The target is a MoaD/ThiS family protein from Brevundimonas.

Target sequence: MAVVKLFGTLGDIAGWSEATLDGATLGQIKAAAAGDNARLADHLDHRSTLVILNATLTPHSLRSDDLPIAPEDEVAFGSPVGGG

Starting binder: SLDLKDYGAEQLIQIARILAEAIIDKHKDNPDKEKIKQEFKKAIKVIEEDADEEKGKTAIDFIKQFAKDHGIDLDD

Computed backbone of the complex, before any changes:
Amino acid sequence: MAVVKLFGTLGDIAGWSEATLDGATLGQIKAAAAGDNARLADHLDHRSTLVILNATLTPHSLRSDDLPIAPEDEVAFGSPVGGG
Amino acid sequence: SLDLKDYGAEQLIQIARILAEAIIDKHKDNPDKEKIKQEFKKAIKVIEEDADEEKGKTAIDFIKQFAKDHGIDLDD
């Protein structure tokens, strides 16, 4: 299970800012974070949404749903544009 | 690349804030000043490499001040 954190407006959309979720890939983590919340799912898939893996900003070229996520990884998402 | 050169200075500060907050939050339970310092330096390097030089300058200054406010001196 990985620690997932939401920064910026994403926490307001989700109703939470930190959770431990099951997933072995970025796509599985995004699906677990969104659940039935279609607005959160859309934001997590948005090109401008930041993906920060273990305090390192993930380049756009590596932001695929197949990106491996280890059990003790921390995955943070943030929207730099929508809430500012 | 992250296409940071297309962002204005205010947007780059928002990106920098999110990165800095994520760095501090990751280490909140077991702070290691040297690891935190290296992670802030990495965040600055990303902005230096991918953002417009002049617009990225304010975001880098934000990260330096944010780090200083948390006891991390990036300028040694």

Every structure and effect described here comes from computer prediction, not measurement.

## Mutant 1

Q: If we introduce Lys26→Arg into the starting binder, our first reference, should we expect it to improve?

A: Yes, improvement is expected. In the binder's first helix, Lys26 rests against target Asn54 and Glu74. Arginine adds a hydrogen bond to Asn54, a salt bridge with Glu74 and contact with target Ala55. The direct polar link to Glu74 may be what helps. This mutant becomes the reference.

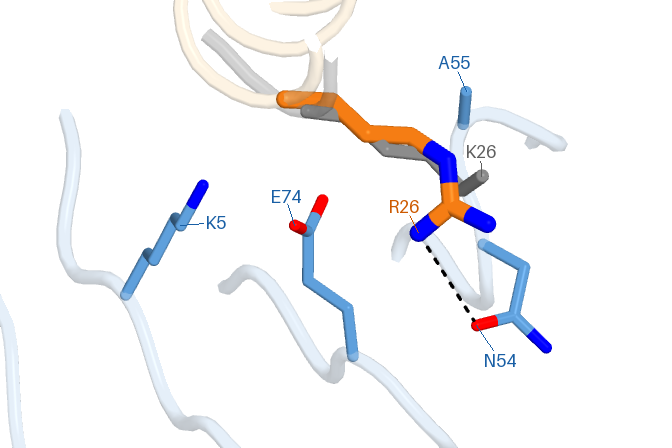
Lys26→Arg near target Lys5, Asn54, Ala55 and Glu74, with the old side chain gray, the new one orange and target residues blue. The close-ups each come from a single predicted structure, whose polar contacts are dashed; a bond that most other predictions lack is treated as absent in the text.

## Mutant 2

Q: Is the Ile23→Trp mutant predicted to bind more tightly than the reference?

A: No, far less tightly. Ile23, in the first helix, only grazes target Ala55, and with tryptophan the binder cannot be placed reliably on the target. The large ring may not fit here, though there are no dependable new contacts to confirm that. Ile23 stays.

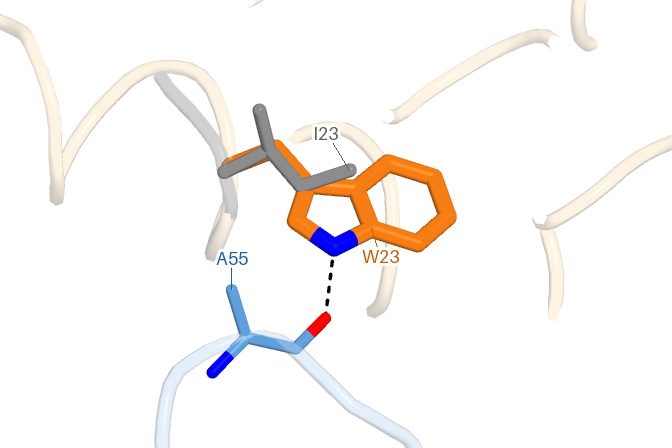
Ile23→Trp beside target Ala55.

## Mutant 3

Q: With Gln14→Phe, is the binder expected to become less sticky toward the target?

A: Yes, less sticky. Gln14 in the first helix lies against target loop residues Pro80 and Val81, whereas phenylalanine merely brushes Pro80. A hydrophobic ring might seem suited to those neighbours, but it apparently fails to settle against them. We keep Gln14.

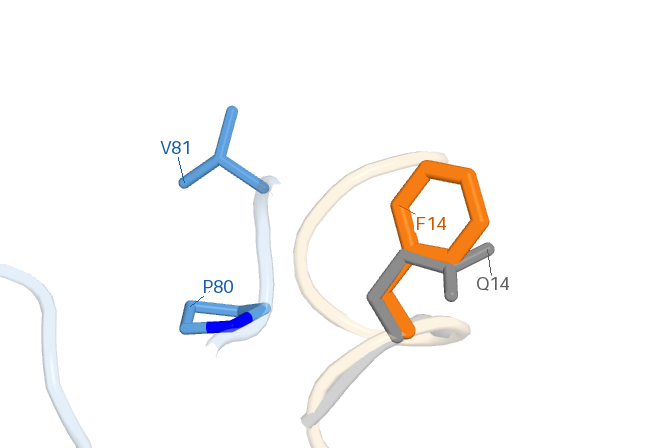
Gln14→Phe with target Pro80 and Val81.

## Mutant 4

Q: Does Lys55→Tyr push the predicted affinity up or down?

A: Neither direction, it seems. Binder position 55 lies in the third helix, and neither side chain makes lasting contact with the target, which probably explains why trading a charge for a ring matters so little. The edit is not kept.

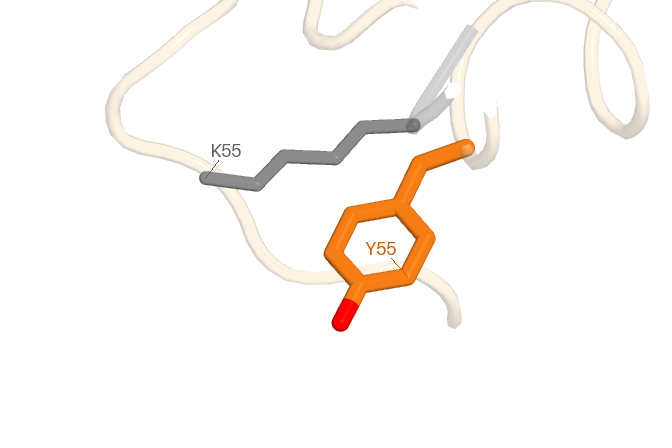
Lys55→Tyr, with no target residue near enough to draw.

## Mutant 5

Q: Should we expect Lys42→Met to improve the binder?

A: No, expect a decline. From the second helix, Lys42 hydrogen-bonds to target Thr56. Methionine is also long and flexible, but it cannot donate a hydrogen bond and finds no stable contact. Losing that polar link is the likely cost, and the reference stands.

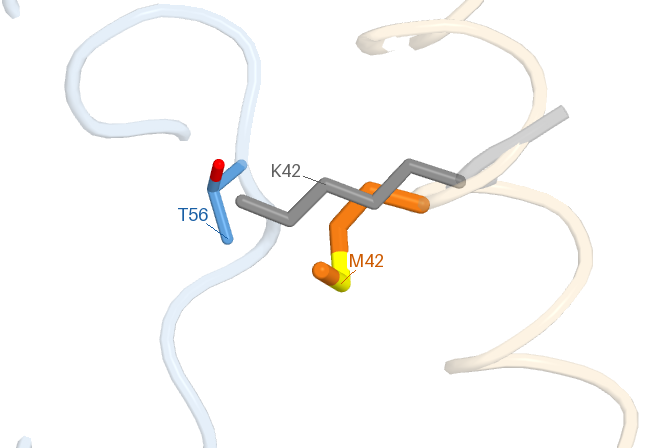
Lys42→Met beside target Thr56.

## Mutant 6

Q: Does the Val46→Thr mutant, as modelled, hold the target more tightly than the reference does?

A: Yes, more tightly. Threonine puts a hydroxyl in place of a methyl group in the second helix, yet neither residue steadily touches the target. Elsewhere, binder Leu2 gains contact with target Arg47, but the contacts at the edited site do not explain the gain. This is the new reference, carrying Arg26 and Thr46.

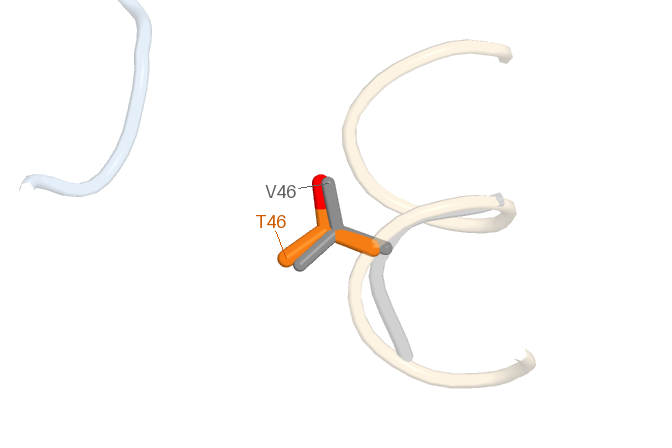
Val46→Thr, with no target residue within drawing range.

## Mutant 7

Q: Can you tell whether Ala22→Gly makes the binder less sticky in the prediction?

A: Yes, much less sticky. The methyl group of Ala22, in the first helix, nestles against Phe7 and Ile52 on the target's strands. With glycine, no trustworthy arrangement of the complex emerges. Glycine removes that methyl and also tends to loosen helices, so either effect could contribute. Ala22 stays.

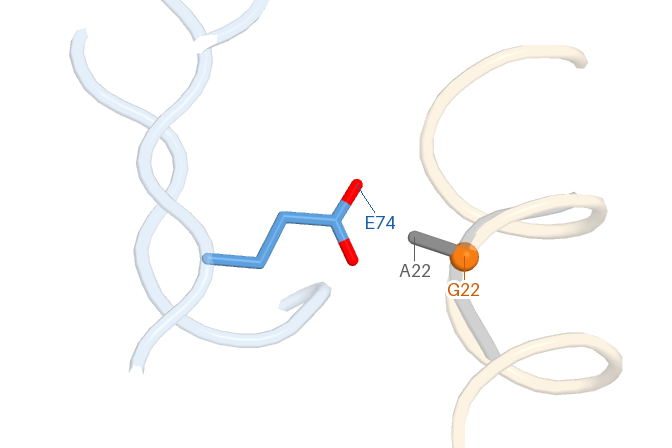
Ala22→Gly, with the old binder laid onto the new pose and target Glu74 drawn.

## Mutant 8

Q: In your opinion, does Arg26→Asn move the computed affinity up or down?

A: Down, and by a lot. Arg26 bonds to target Asn54 and Glu74, while the shorter, neutral asparagine contacts only target Ala55. Binder Leu2 also leaves target Arg47. Giving up both polar partners plausibly accounts for the drop, and we keep arginine.

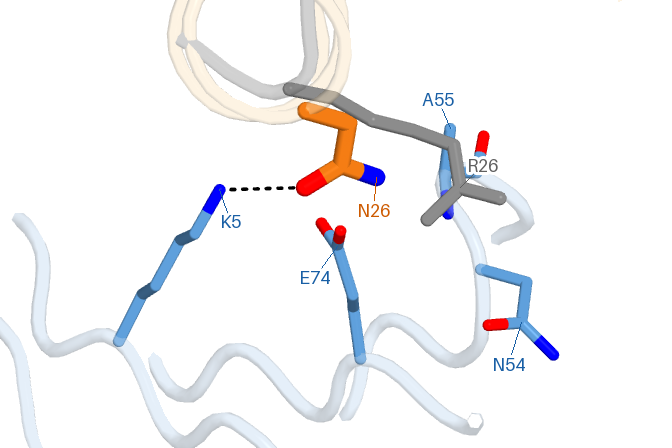
Arg26→Asn among target Lys5, Asn54, Ala55 and Glu74.

## Mutant 9

Q: If we restore the original residue with Arg26→Lys, should we expect an improvement?

A: No, a decline is expected. Lysine still lies against target Asn54 and Glu74 and hydrogen-bonds to the Asn54 backbone, but the salt bridge is gone. Binder Ile18 gains target Phe7, while binder Leu2 loses target Arg47. Positive charge alone seems no substitute for a direct bond to Glu74. The reference is unchanged.

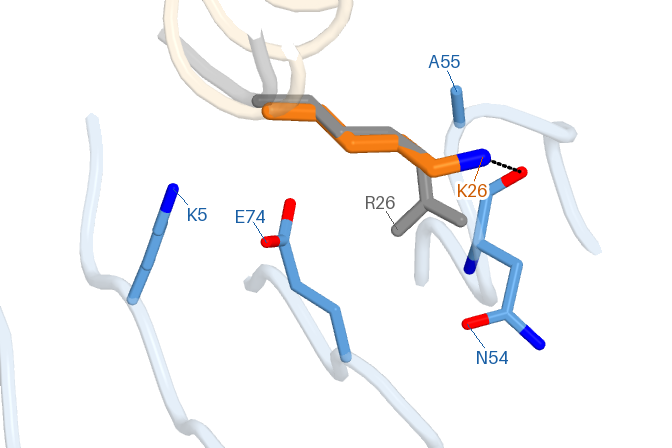
Arg26→Lys with target Lys5, Asn54, Ala55 and Glu74.

## Mutant 10

Q: Is Leu2→Asn + Arg26→Phe + His70→Gln predicted to bind more tightly than the reference?

A: No, less tightly. Phe26 lies against target Asn54, Ala55 and Glu74 without arginine's polar bonds. In the binder's opening loop, position 2 shifts from target Arg47 to Leu57 and Pro59, while position 70 in the third helix has no lasting contact either way. Target Phe7 trades binder Asp25 for Ile18, and target Leu57 trades binder Leu4 for Leu19. The lost polar bonds are a reasonable suspect, but the edits cannot be judged separately. None is kept.

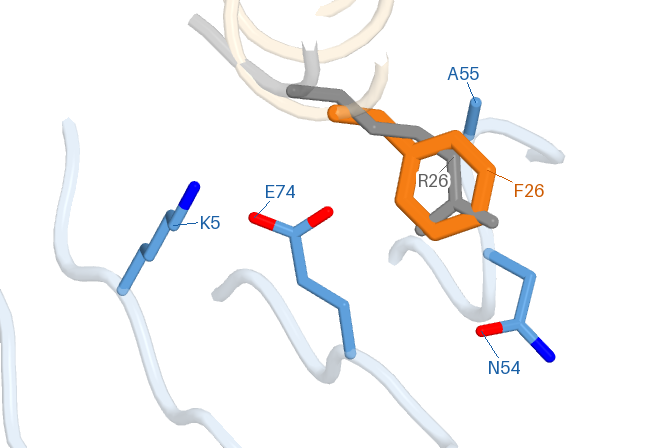
The Arg26→Phe edit near target Lys5, Asn54, Ala55 and Glu74.

## Mutant 11

Q: With Ala22→Leu, does the modelled binder become less sticky?

A: Yes, far less sticky. Leucine retains alanine's contacts with target Phe7 and Ile52 and even reaches Ala76. Its neighbours rearrange, however: binder Ile18 gains Phe7 but loses target Pro80, and binder Asp25 loses Phe7. The extra bulk probably disturbs how the helix sits. Taken with glycine, this suggests a space sized for alanine, which we retain.

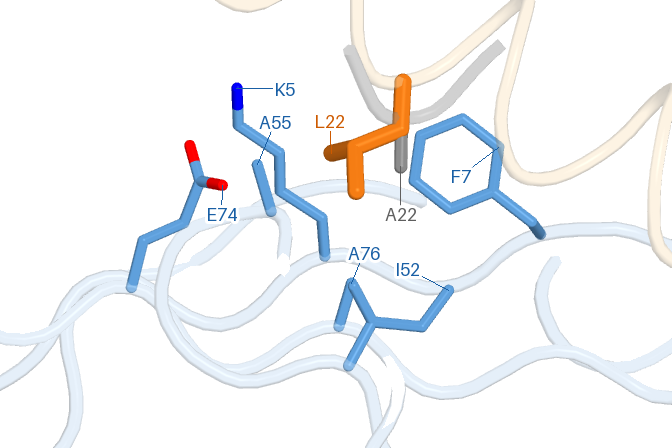
Ala22→Leu amid target residues including Phe7, Ile52 and Ala76.

## Mutant 12

Q: Which way does Leu19→Val + Glu21→Leu + Ile23→Phe push the predicted affinity?

A: Sharply down. All three sit in the first helix. Val19 keeps target Ile52 and adds Leu57, Leu21 stays on target Phe7, and Phe23 presses on target Ala55, which isoleucine only skims. Meanwhile binder Leu2, Leu4 and Ala22 lose target Arg47, Leu57 and Ile52, respectively. A ring at position 23 may shift the helix, which would fit the tryptophan result, but no single edit can be blamed. All are dropped.

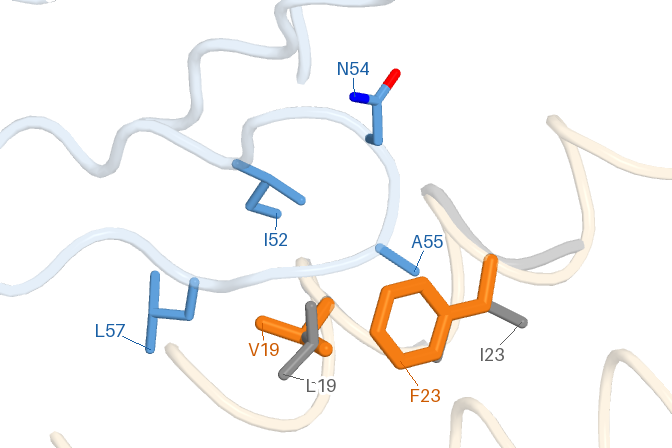
Leu19→Val + Ile23→Phe with target Ile52, Asn54, Ala55 and Leu57.

## Mutant 13

Q: If we introduce Gln14→Asn, should we expect a better binder?

A: No, expect no meaningful change. The shorter amide keeps glutamine's contact with target Pro80 and adds a hydrogen bond to its backbone, with no evident benefit. Staying snug against Pro80, as both amides do and phenylalanine does not, may be what counts. Gln14 remains.

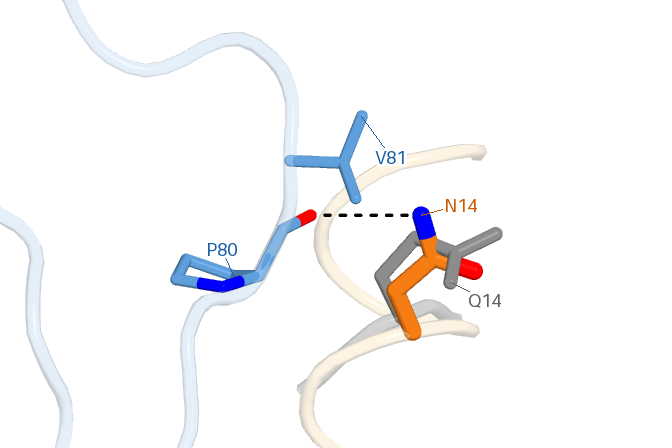
Gln14→Asn beside target Pro80 and Val81.

## Mutant 14

Q: Is the Glu21→Asp mutant computed to bind more tightly than the reference?

A: No, about as tightly. Both acidic side chains lean on target Phe7 from the first helix, and neither forms a salt bridge with the target. This contact seems to tolerate a shorter side chain. The reference keeps Glu21.

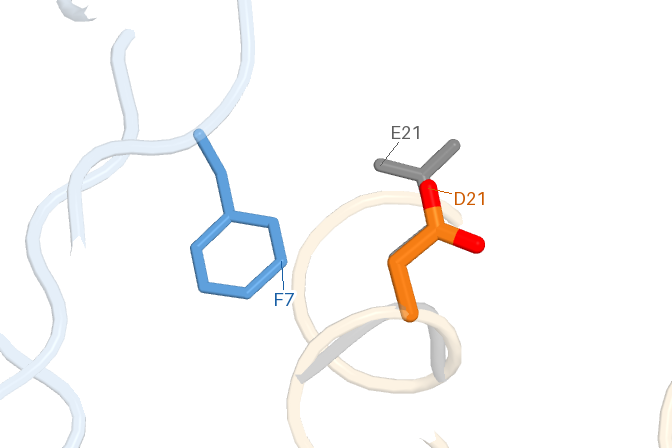
Glu21→Asp next to target Phe7.

## Mutant 15

Q: With Leu2→Asp + Glu39→Gln + Lys42→Arg, does the binder become less sticky?

A: No, it is predicted to become stickier. In the second helix, Arg42 preserves lysine's hydrogen bond and packing with target Thr56. Gln39 only brushes target Asn54 and Ala55, whereas glutamate rests on Ala55. Asp2 lets go of target Arg47, but neighbouring binder Asp3 now meets target Pro59 and His60 and hydrogen-bonds to the His60 backbone. That new loop contact may help, though we cannot credit any one edit. All three enter the reference.

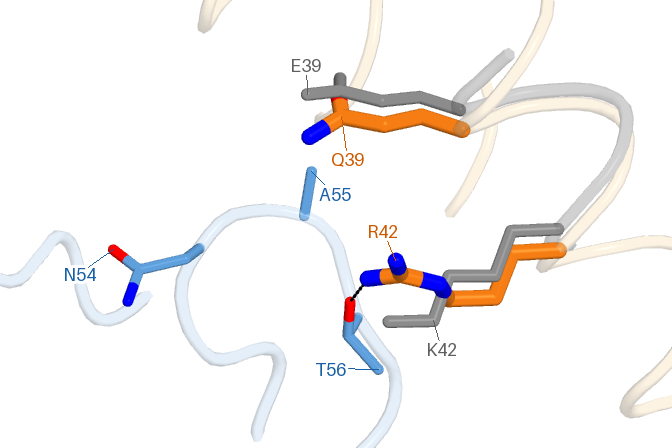
Lys42→Arg + Glu39→Gln near target Asn54, Ala55 and Thr56.

## Mutant 16

Q: Would you say Arg26→Ser sends the predicted affinity up or down?

A: Neither, it seems. Serine gives up the salt bridge with target Glu74 and the contacts with Asn54, yet forms its own hydrogen bond to Glu74. Binder Leu4 also loses target Leu57. Arginine and serine both bond directly to Glu74, unlike lysine, asparagine and phenylalanine, so that bond may matter more than size or charge. The comparison is imperfect, since the reference has changed along the way. Arg26 stays.

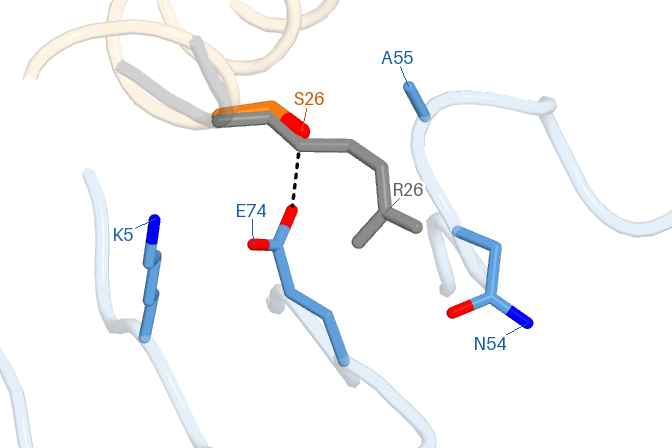
Arg26→Ser among target Lys5, Asn54, Ala55 and Glu74.

## What this target wants

The best design is mutant 15, predicted to be far better than the start. It carries Leu2→Asp + Lys26→Arg + Glu39→Gln + Lys42→Arg + Val46→Thr.

Final binder: SDDLKDYGAEQLIQIARILAEAIIDRHKDNPDKEKIKQQFKRAIKTIEEDADEEKGKTAIDFIKQFAKDHGIDLDD

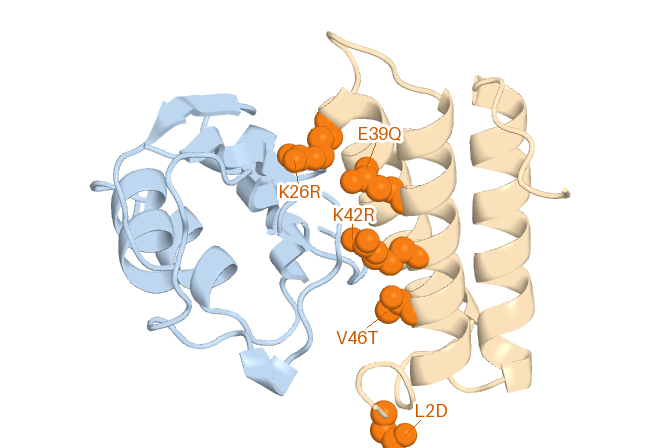
The whole final complex, with the target pale blue, the binder pale orange and side chains that differ from the start as orange spheres.

The predictions favor a binder whose first helix lays a hydrophobic face on the target. Binder Ile15 and Ile18 cover target Leu50 and Pro80, binder Leu19 meets target Ile52 and Leu57, and binder Ala22 fits against target Phe7 and Ile52. Of these, only position 22 is tested alone, and it strongly favors alanine over both glycine and leucine.

Around that face, the predictions favor polar side chains: an amide at binder position 14 against target Pro80, arginine or serine at 26 bonding to target Glu74, and a donor such as lysine or arginine at 42 for target Thr56. Either acid serves at 21. In the final model, binder Asp25 and Lys28 also form salt bridges with target Lys5 and Glu18, respectively, and binder Asp3 holds the target's His60 backbone, though none of these three is edited. Threonine is favored over valine at 46, for unclear reasons.

The predictions argue against large rings at binder positions 14 and 23, against shrinking or bulking up Ala22, and against side chains at 26 or 42 that give up the polar bonds to target Glu74 and Thr56.